# Fitting a nanobody to interleukin-1

This site on interleukin-1 poses a problem of mixed chemistry. Leucines, prolines and aromatic rings lie beside charged side chains and exposed backbone, so a binder must cover greasy surface without stranding polar groups away from water.

The target sequence is: MGQVSWDGVLEAQTTSNHLCIFQTPQHFCPSLCVALTTWPFLPLGPGDSGGRGPLLISAGPQTWEVSDRDQQVWILQGETLVMVPRSSNVTPATVTILPCKYPESLEQGRGVPIYLGTQDPDMCLFCEEMDGWPRLWLKEQNILDLYNQVGPVRPFLFYHSRDGNTSTFESVAFPGWLIASSQVGQPIFLTSDLGTTNNTNFYLNLKA

The starting nanobody is: EVQLVESGGGLVQAGGSLRLSCVASGIIFNLNFMAWYRQPPGNERDWVATIFLDLTRYADSVKGRFTVSRDNAKNTLYLQMNSLEPEDTATYYCWDIILNIWGQGTLVTVSS

Backbone model:
């Protein structure tokens, strides 16, 4: 199956006033509207089948490591994510991912809109224009707070697309600009130039 | 490599029931954000049901007849389909929303 774009997915039916704080096993709230023809836009209500009993995700969202095909991994260095070679002395960043609950207000056909962050410390990637250019920043931010907002928090959203086993992350706020890496030890950044020196294809490796 | 494999499709009479399974393989896999879609012959892919952490939602056309569930210990997503109608004939796909990966699908044919 090739990439299935966000706009190629049918919308679920929307019911007004069902949107609120999403319920987690702990305290997120009960009502979301059902999206009519897209993936999960949830009106909250009864519907805890199959998830009966707490799904205790003790650290919150599922976590990942990010790498490229040359065995470079994302590490958290201060308030930046940098690419370094994997080794026993390197601790890959613990990356968090949550979907946006409001895809219908976003551009279709560009991938699944997700929030992208780190754990320990809790940071989120976001995009903002500086000096006339889109820039990638890492900001102290709880990813669940973004997920629970009523509506998409566009500077923090990325369209996640897959090509085989690799992923790309395109800024929602700045279409055409992707998360990229270039040289060992340098921060990841945004680029619209998909030339030979910039890598925009990353592996997501699940952490148990 | 993480893969999703659907099973449980087949030929069934109208009014019958089927239970579809979607087994995630590979590294340990969390089924927190999953969906079922279906593609009727010659038509576009339609949303069926979603699990979003502890919440489940259904398309109006299947509400009350279909139930989505998961068993994380078995890395399996289920779709229980009851009171099947010929209009439910389709290839059914499971989708991991975070990874943006799809299974290969399982065909359900509902005869009159």

All structures and binding outcomes here are computed predictions, not measurements. Residues are numbered sequentially along each chain, not by an antibody scheme. Every mutation is in the binder, and each mutant is made from and compared with the best design so far, the incumbent.

## I27D and R57G

Is I27D with R57G deleterious to binding? Yes, the pair is predicted to be deleterious. In the incumbent, I27 in CDR1 rests against target L206, and R57 in CDR2 against target L44. Aspartate brings charge toward a leucine and glycine removes a side chain, so either could be responsible. The mutant cannot be placed reliably.

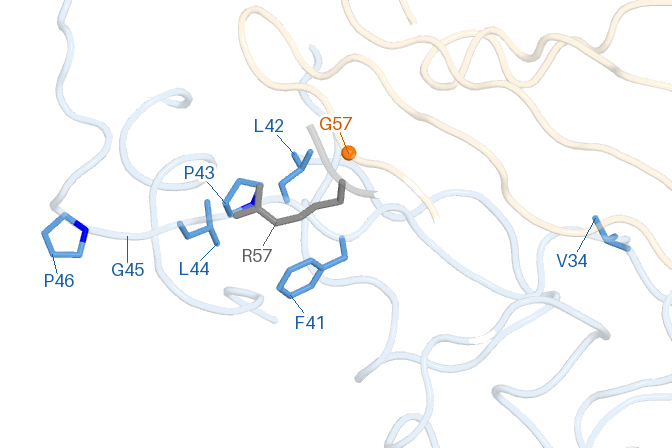
R57G near target L42, P43 and L44, with the old side chain gray, the new one orange and target residues blue. The close-ups each come from a single predicted structure, whose polar contacts are dashed; only those that persist from model to model count as bonds in the text.

## T56H and W95A

Does T56H with W95A strengthen binding? No, predicted binding gets much weaker, and no dependable pose emerges. T56 in CDR2 only grazes target D48 and S49, whereas W95 in CDR3 lies against target W39 and V112. Losing that large ring is the likelier cause, though neither mutation is tested alone.

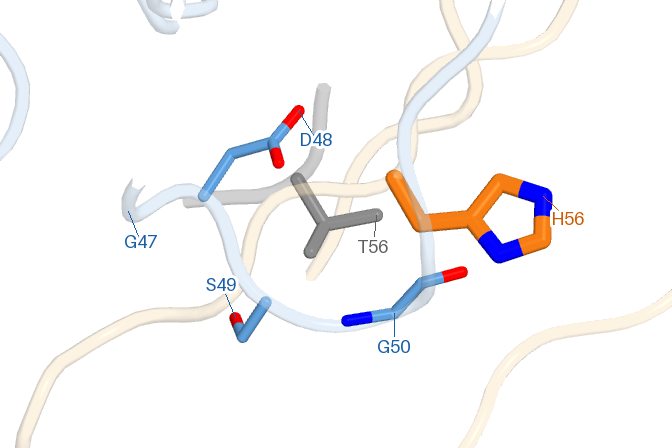
T56H beside target D48 and S49.

## N30S and F33K

Do N30S and F33K impair binding? Yes, modelled binding is severely impaired, leaving the pose uncertain. In CDR1, N30 meets target Q62, while F33 covers target L98, P99 and Y147. Burying lysine in that nonpolar patch is probably costly, but the serine may contribute.

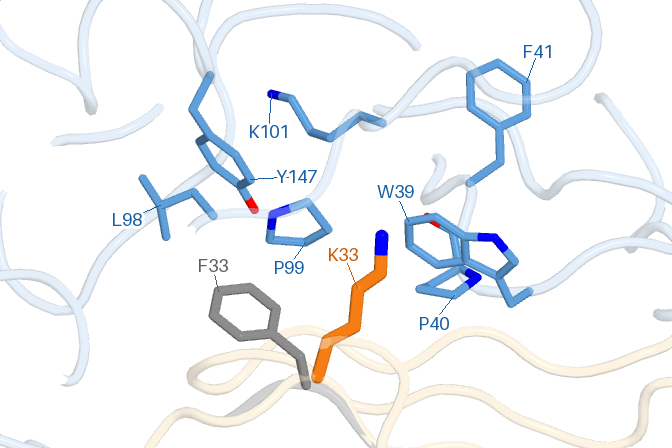
F33K overlaid on the incumbent's pose, near target L98, P99 and Y147.

## F52H and I98W

Suppose F52H and I98W were present: would this be a poorer binder? Yes, a far poorer one is predicted, with no settled pose. F52 in CDR2 contacts target W39, P99 and K101. I98 in CDR3 nestles among target W64, I97, L98 and P99, and its backbone hydrogen-bonds to target H160. Histidine may be too polar, tryptophan too bulky, or both.

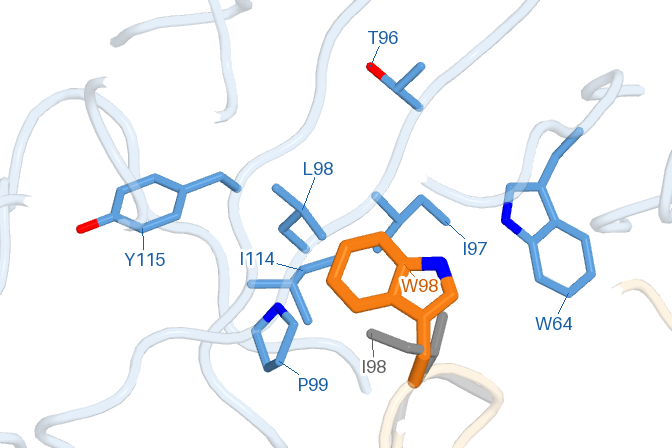
I98W overlaid on the incumbent's pose, among target W64, I97, L98 and P99.

## F52Y

Is F52Y deleterious to binding? Yes, according to the prediction. Tyrosine adds only a hydroxyl to the ring that meets target W39, P99 and K101. The position may dislike extra length or polarity, although there is no trustworthy pose to check this against.

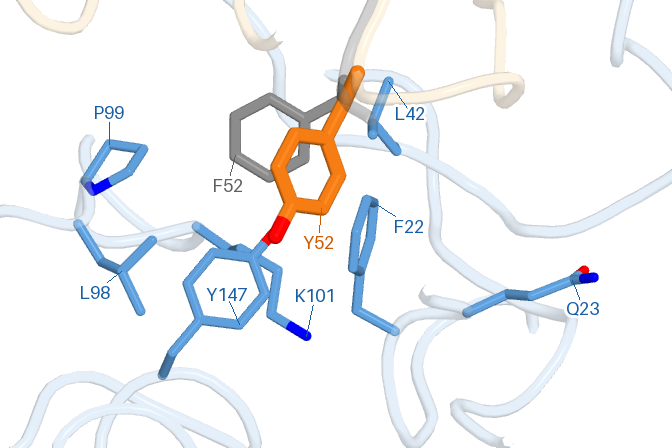
F52Y overlaid on the incumbent's pose, near target P99 and K101.

## R57K

Does R57K strengthen binding? No, computed binding gets far weaker, and the mutant's placement is unresolved. Lysine keeps the positive charge, so charge alone seems insufficient. Arginine's flat end may lie better against target L44, though that contact hardly explains so large a loss.

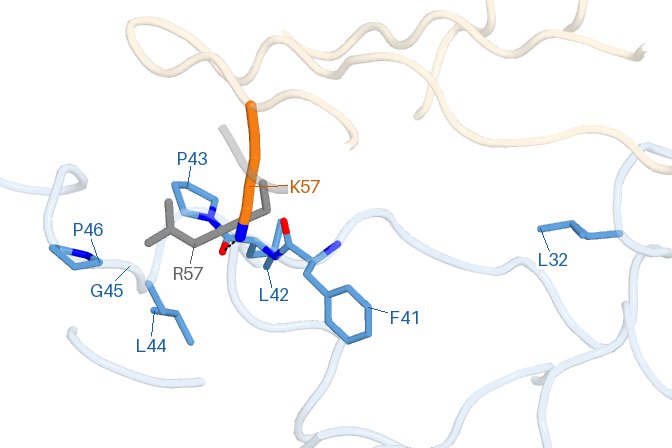
R57K beside target L42, P43 and L44.

## I101D

Does I101D impair binding? Yes, predicted binding is impaired. I101 in CDR3 leans on target R162. Aspartate might seem a natural partner for arginine, but no reliable pose supports a salt bridge. Nonpolar contact with the arginine may matter more.

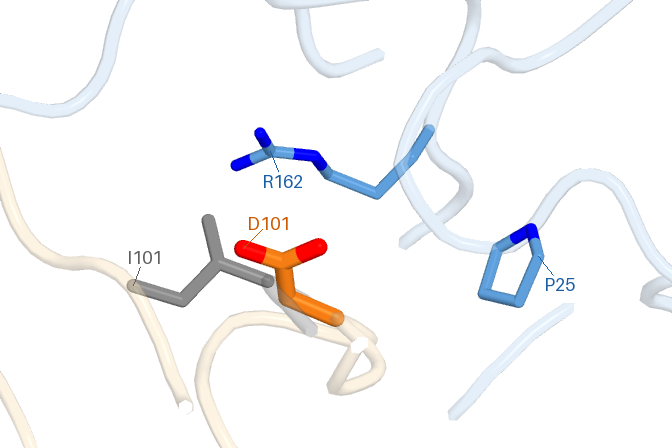
I101D with target P25 and R162.

## F52K and R57Y

Would F52K with R57Y make a poorer binder? Yes, a poorer one is expected, and its pose is unclear. Lysine at 52 could be repelled by target K101, while tyrosine at 57 may not reproduce arginine's contact with target L44. The two effects cannot be separated, and the starting design remains the incumbent.

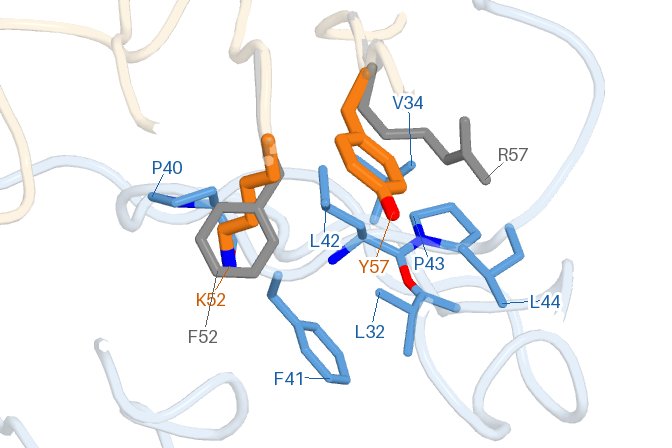
R57Y and F52K overlaid on the incumbent's pose, near target P40, L42 and L44.

## F52L and L53F

Is F52L with L53F deleterious to binding? No, it is predicted to be advantageous, and this mutant becomes the incumbent. As the pose shifts, L52 keeps target K101, gives up W39 and P99, and picks up L42. Position 53, previously against target I57 alone, now also reaches target L98 and Y147. Moving the ring one place along CDR2 plausibly covers this hydrophobic patch better, but the credit belongs to the pair.

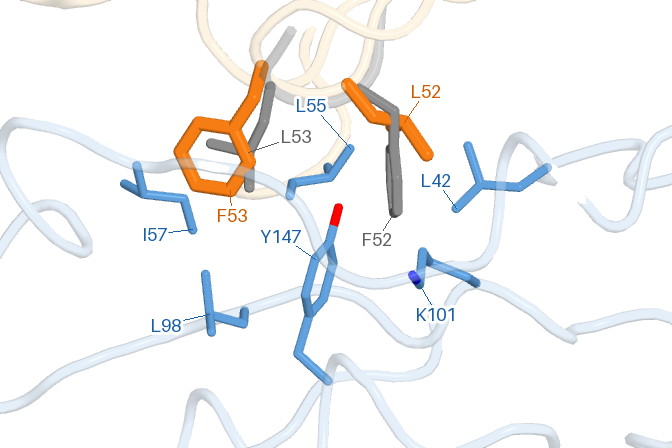
F52L and L53F near target L42, I57, L98 and Y147, with the earlier binder overlaid on the new pose.

## L99N

Does L99N strengthen binding? No, modelled binding gets much weaker, with no convincing pose. L99 in CDR3 sits against target W64, and its backbone hydrogen-bonds to target R162. Asparagine is similar in size but polar, so it probably suits the tryptophan poorly and may unsettle that bond.

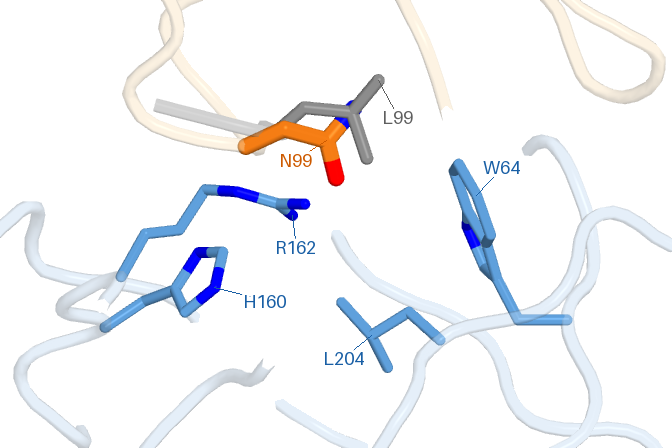
L99N overlaid on the incumbent's pose, near target W64 and R162.

## F33W

Does F33W impair binding? Yes, computed binding is impaired. Tryptophan still meets target L98, P99 and Y147, but the pose shifts: binder I97 gains contact with target P99, while binder F53 loses target L98. The larger ring seems to fit at its neighbor's expense.

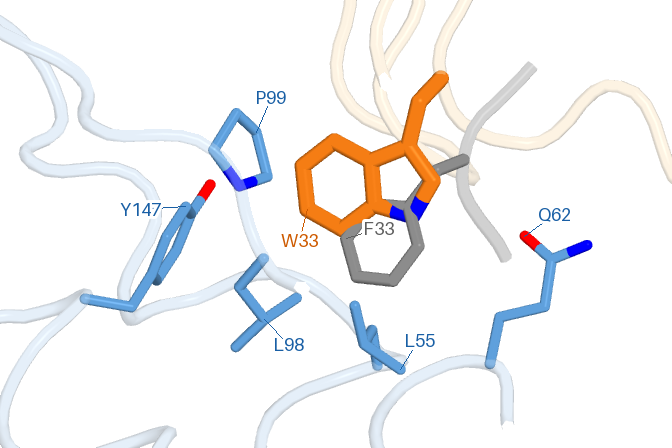
F33W against target L98, P99 and Y147.

## F33W and N100F

Suppose F33W came with N100F: would the binder be poorer? Yes, far poorer in the prediction, and without a reliable pose. N100 in CDR3 touches target V112 and R162 and hydrogen-bonds to the backbone of target H160. The loss exceeds that from F33W alone, which implicates N100F, perhaps because phenylalanine is bulkier and cannot make that bond.

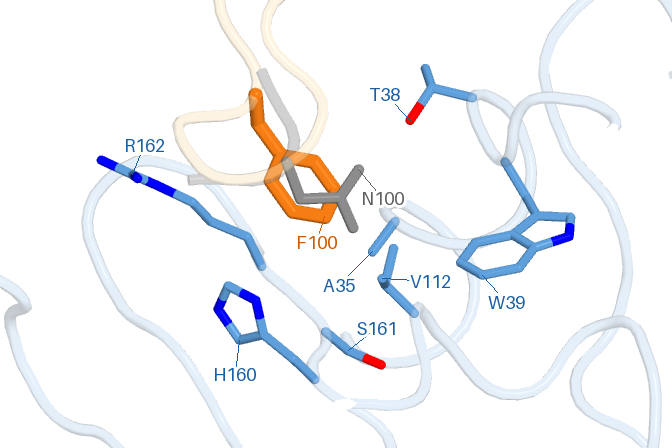
N100F near target V112, H160 and R162.

## I97Y

Is I97Y deleterious to binding? Yes, it is predicted to be strongly deleterious. Binder I97 in CDR3 only brushes target P99 and V112. Tyrosine presses on both, contacts and hydrogen-bonds to target H160, and bonds through its backbone to target R162. These gains do not explain the result. They occur in a different pose, so richer contacts at one residue need not mean a better interface.

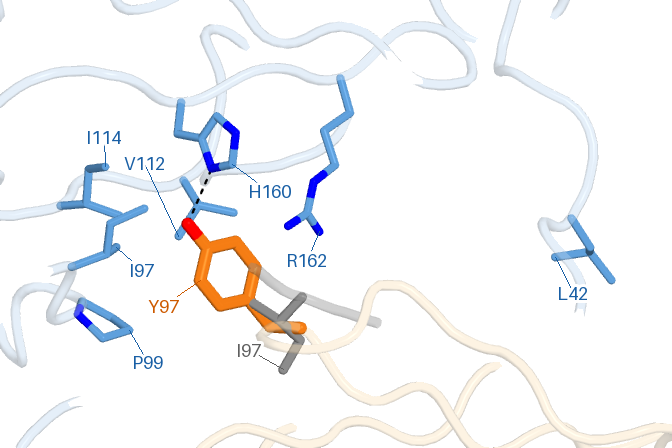
I97Y among target P99, V112, H160 and R162.

## F33W and L52F

Does F33W with L52F strengthen binding? No, predicted binding gets far weaker, and the pose is undetermined. L52 meets target L42 and K101. Restoring phenylalanine there does worse than F33W alone, suggesting that rings at binder positions 33, 52 and 53 crowd one another in this mutant.

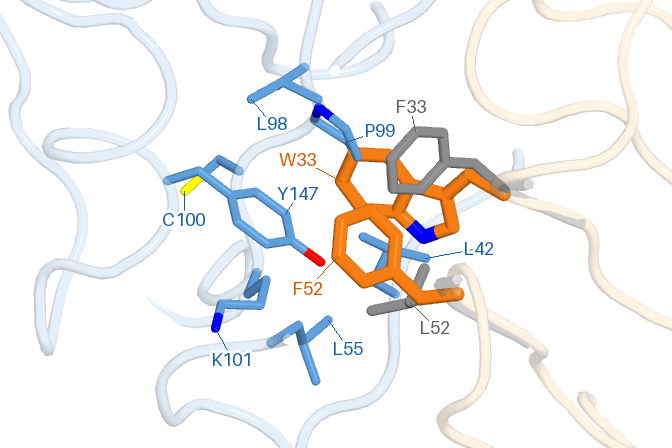
F33W and L52F overlaid on the incumbent's pose, near target L98, P99, K101 and Y147.

## F29S

Does F29S impair binding? No, it improves predicted binding and is carried forward. Both the old and new CDR1 side chains merely skim target Q62 and L206, so the contacts do not explain the gain. The pose shifts, and shedding a little-used ring may let the loop settle.

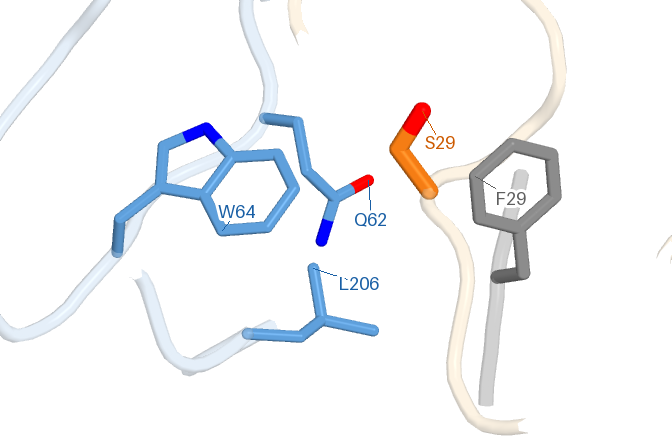
F29S near target Q62, W64 and L206, with the earlier binder overlaid on the new pose.

## L55E

Suppose L55E were present: would this be a poorer binder? No, a better one is predicted, and it becomes the incumbent. Binder L55 in CDR2 hardly reaches target G50. After a shift in pose, glutamate lightly touches target D48, L55 and K101. It may suit a watery edge or feel the lysine's attraction, though the nearby aspartate makes a charge explanation uncertain.

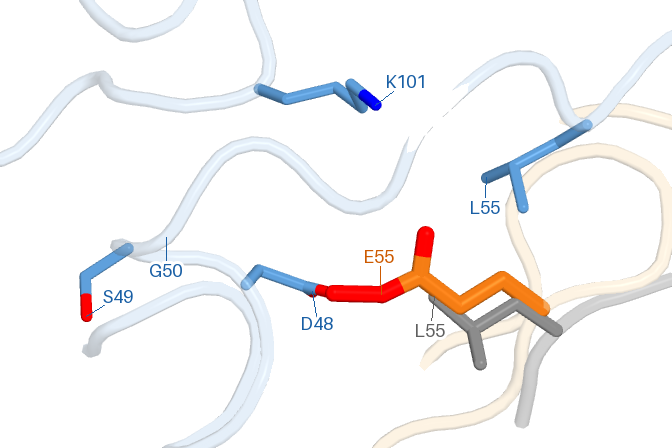
L55E near target D48, L55 and K101.

## The design with F29S, F52L, L53F and L55E

The best design overall carries these four mutations. It is predicted to bind far better than the starting nanobody, and its interface is modelled with confidence.

Its sequence is: EVQLVESGGGLVQAGGSLRLSCVASGIISNLNFMAWYRQPPGNERDWVATILFDETRYADSVKGRFTVSRDNAKNTLYLQMNSLEPEDTATYYCWDIILNIWGQGTLVTVSS

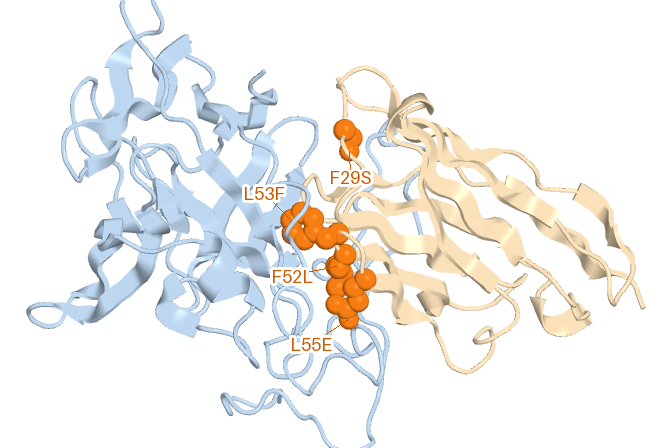
The final complex, with the target pale blue, the binder pale orange and the mutated side chains as orange spheres.

## What this target wants

The predictions favor a closely fitted hydrophobic center. Binder F33 and F53 share target L98 and Y147, with the smaller L52 alongside. In CDR3, aromatic W95 covers target W39 and V112, while aliphatic I98 and L99 meet target P99 and W64 respectively and make backbone hydrogen bonds to target H160 and R162.

Around this center, the predictions favor keeping binder N100, I101 and R57, even though R57 ends up near the like charge of target K101. Where contact is light, they favor polar side chains: serine at 29 and glutamate at 55.

They discourage larger rings at binder positions 33 and 97, polar residues at 52 and 99, and aspartate at 101. Even a conservative swap, such as lysine for arginine at 57, can carry a large predicted cost.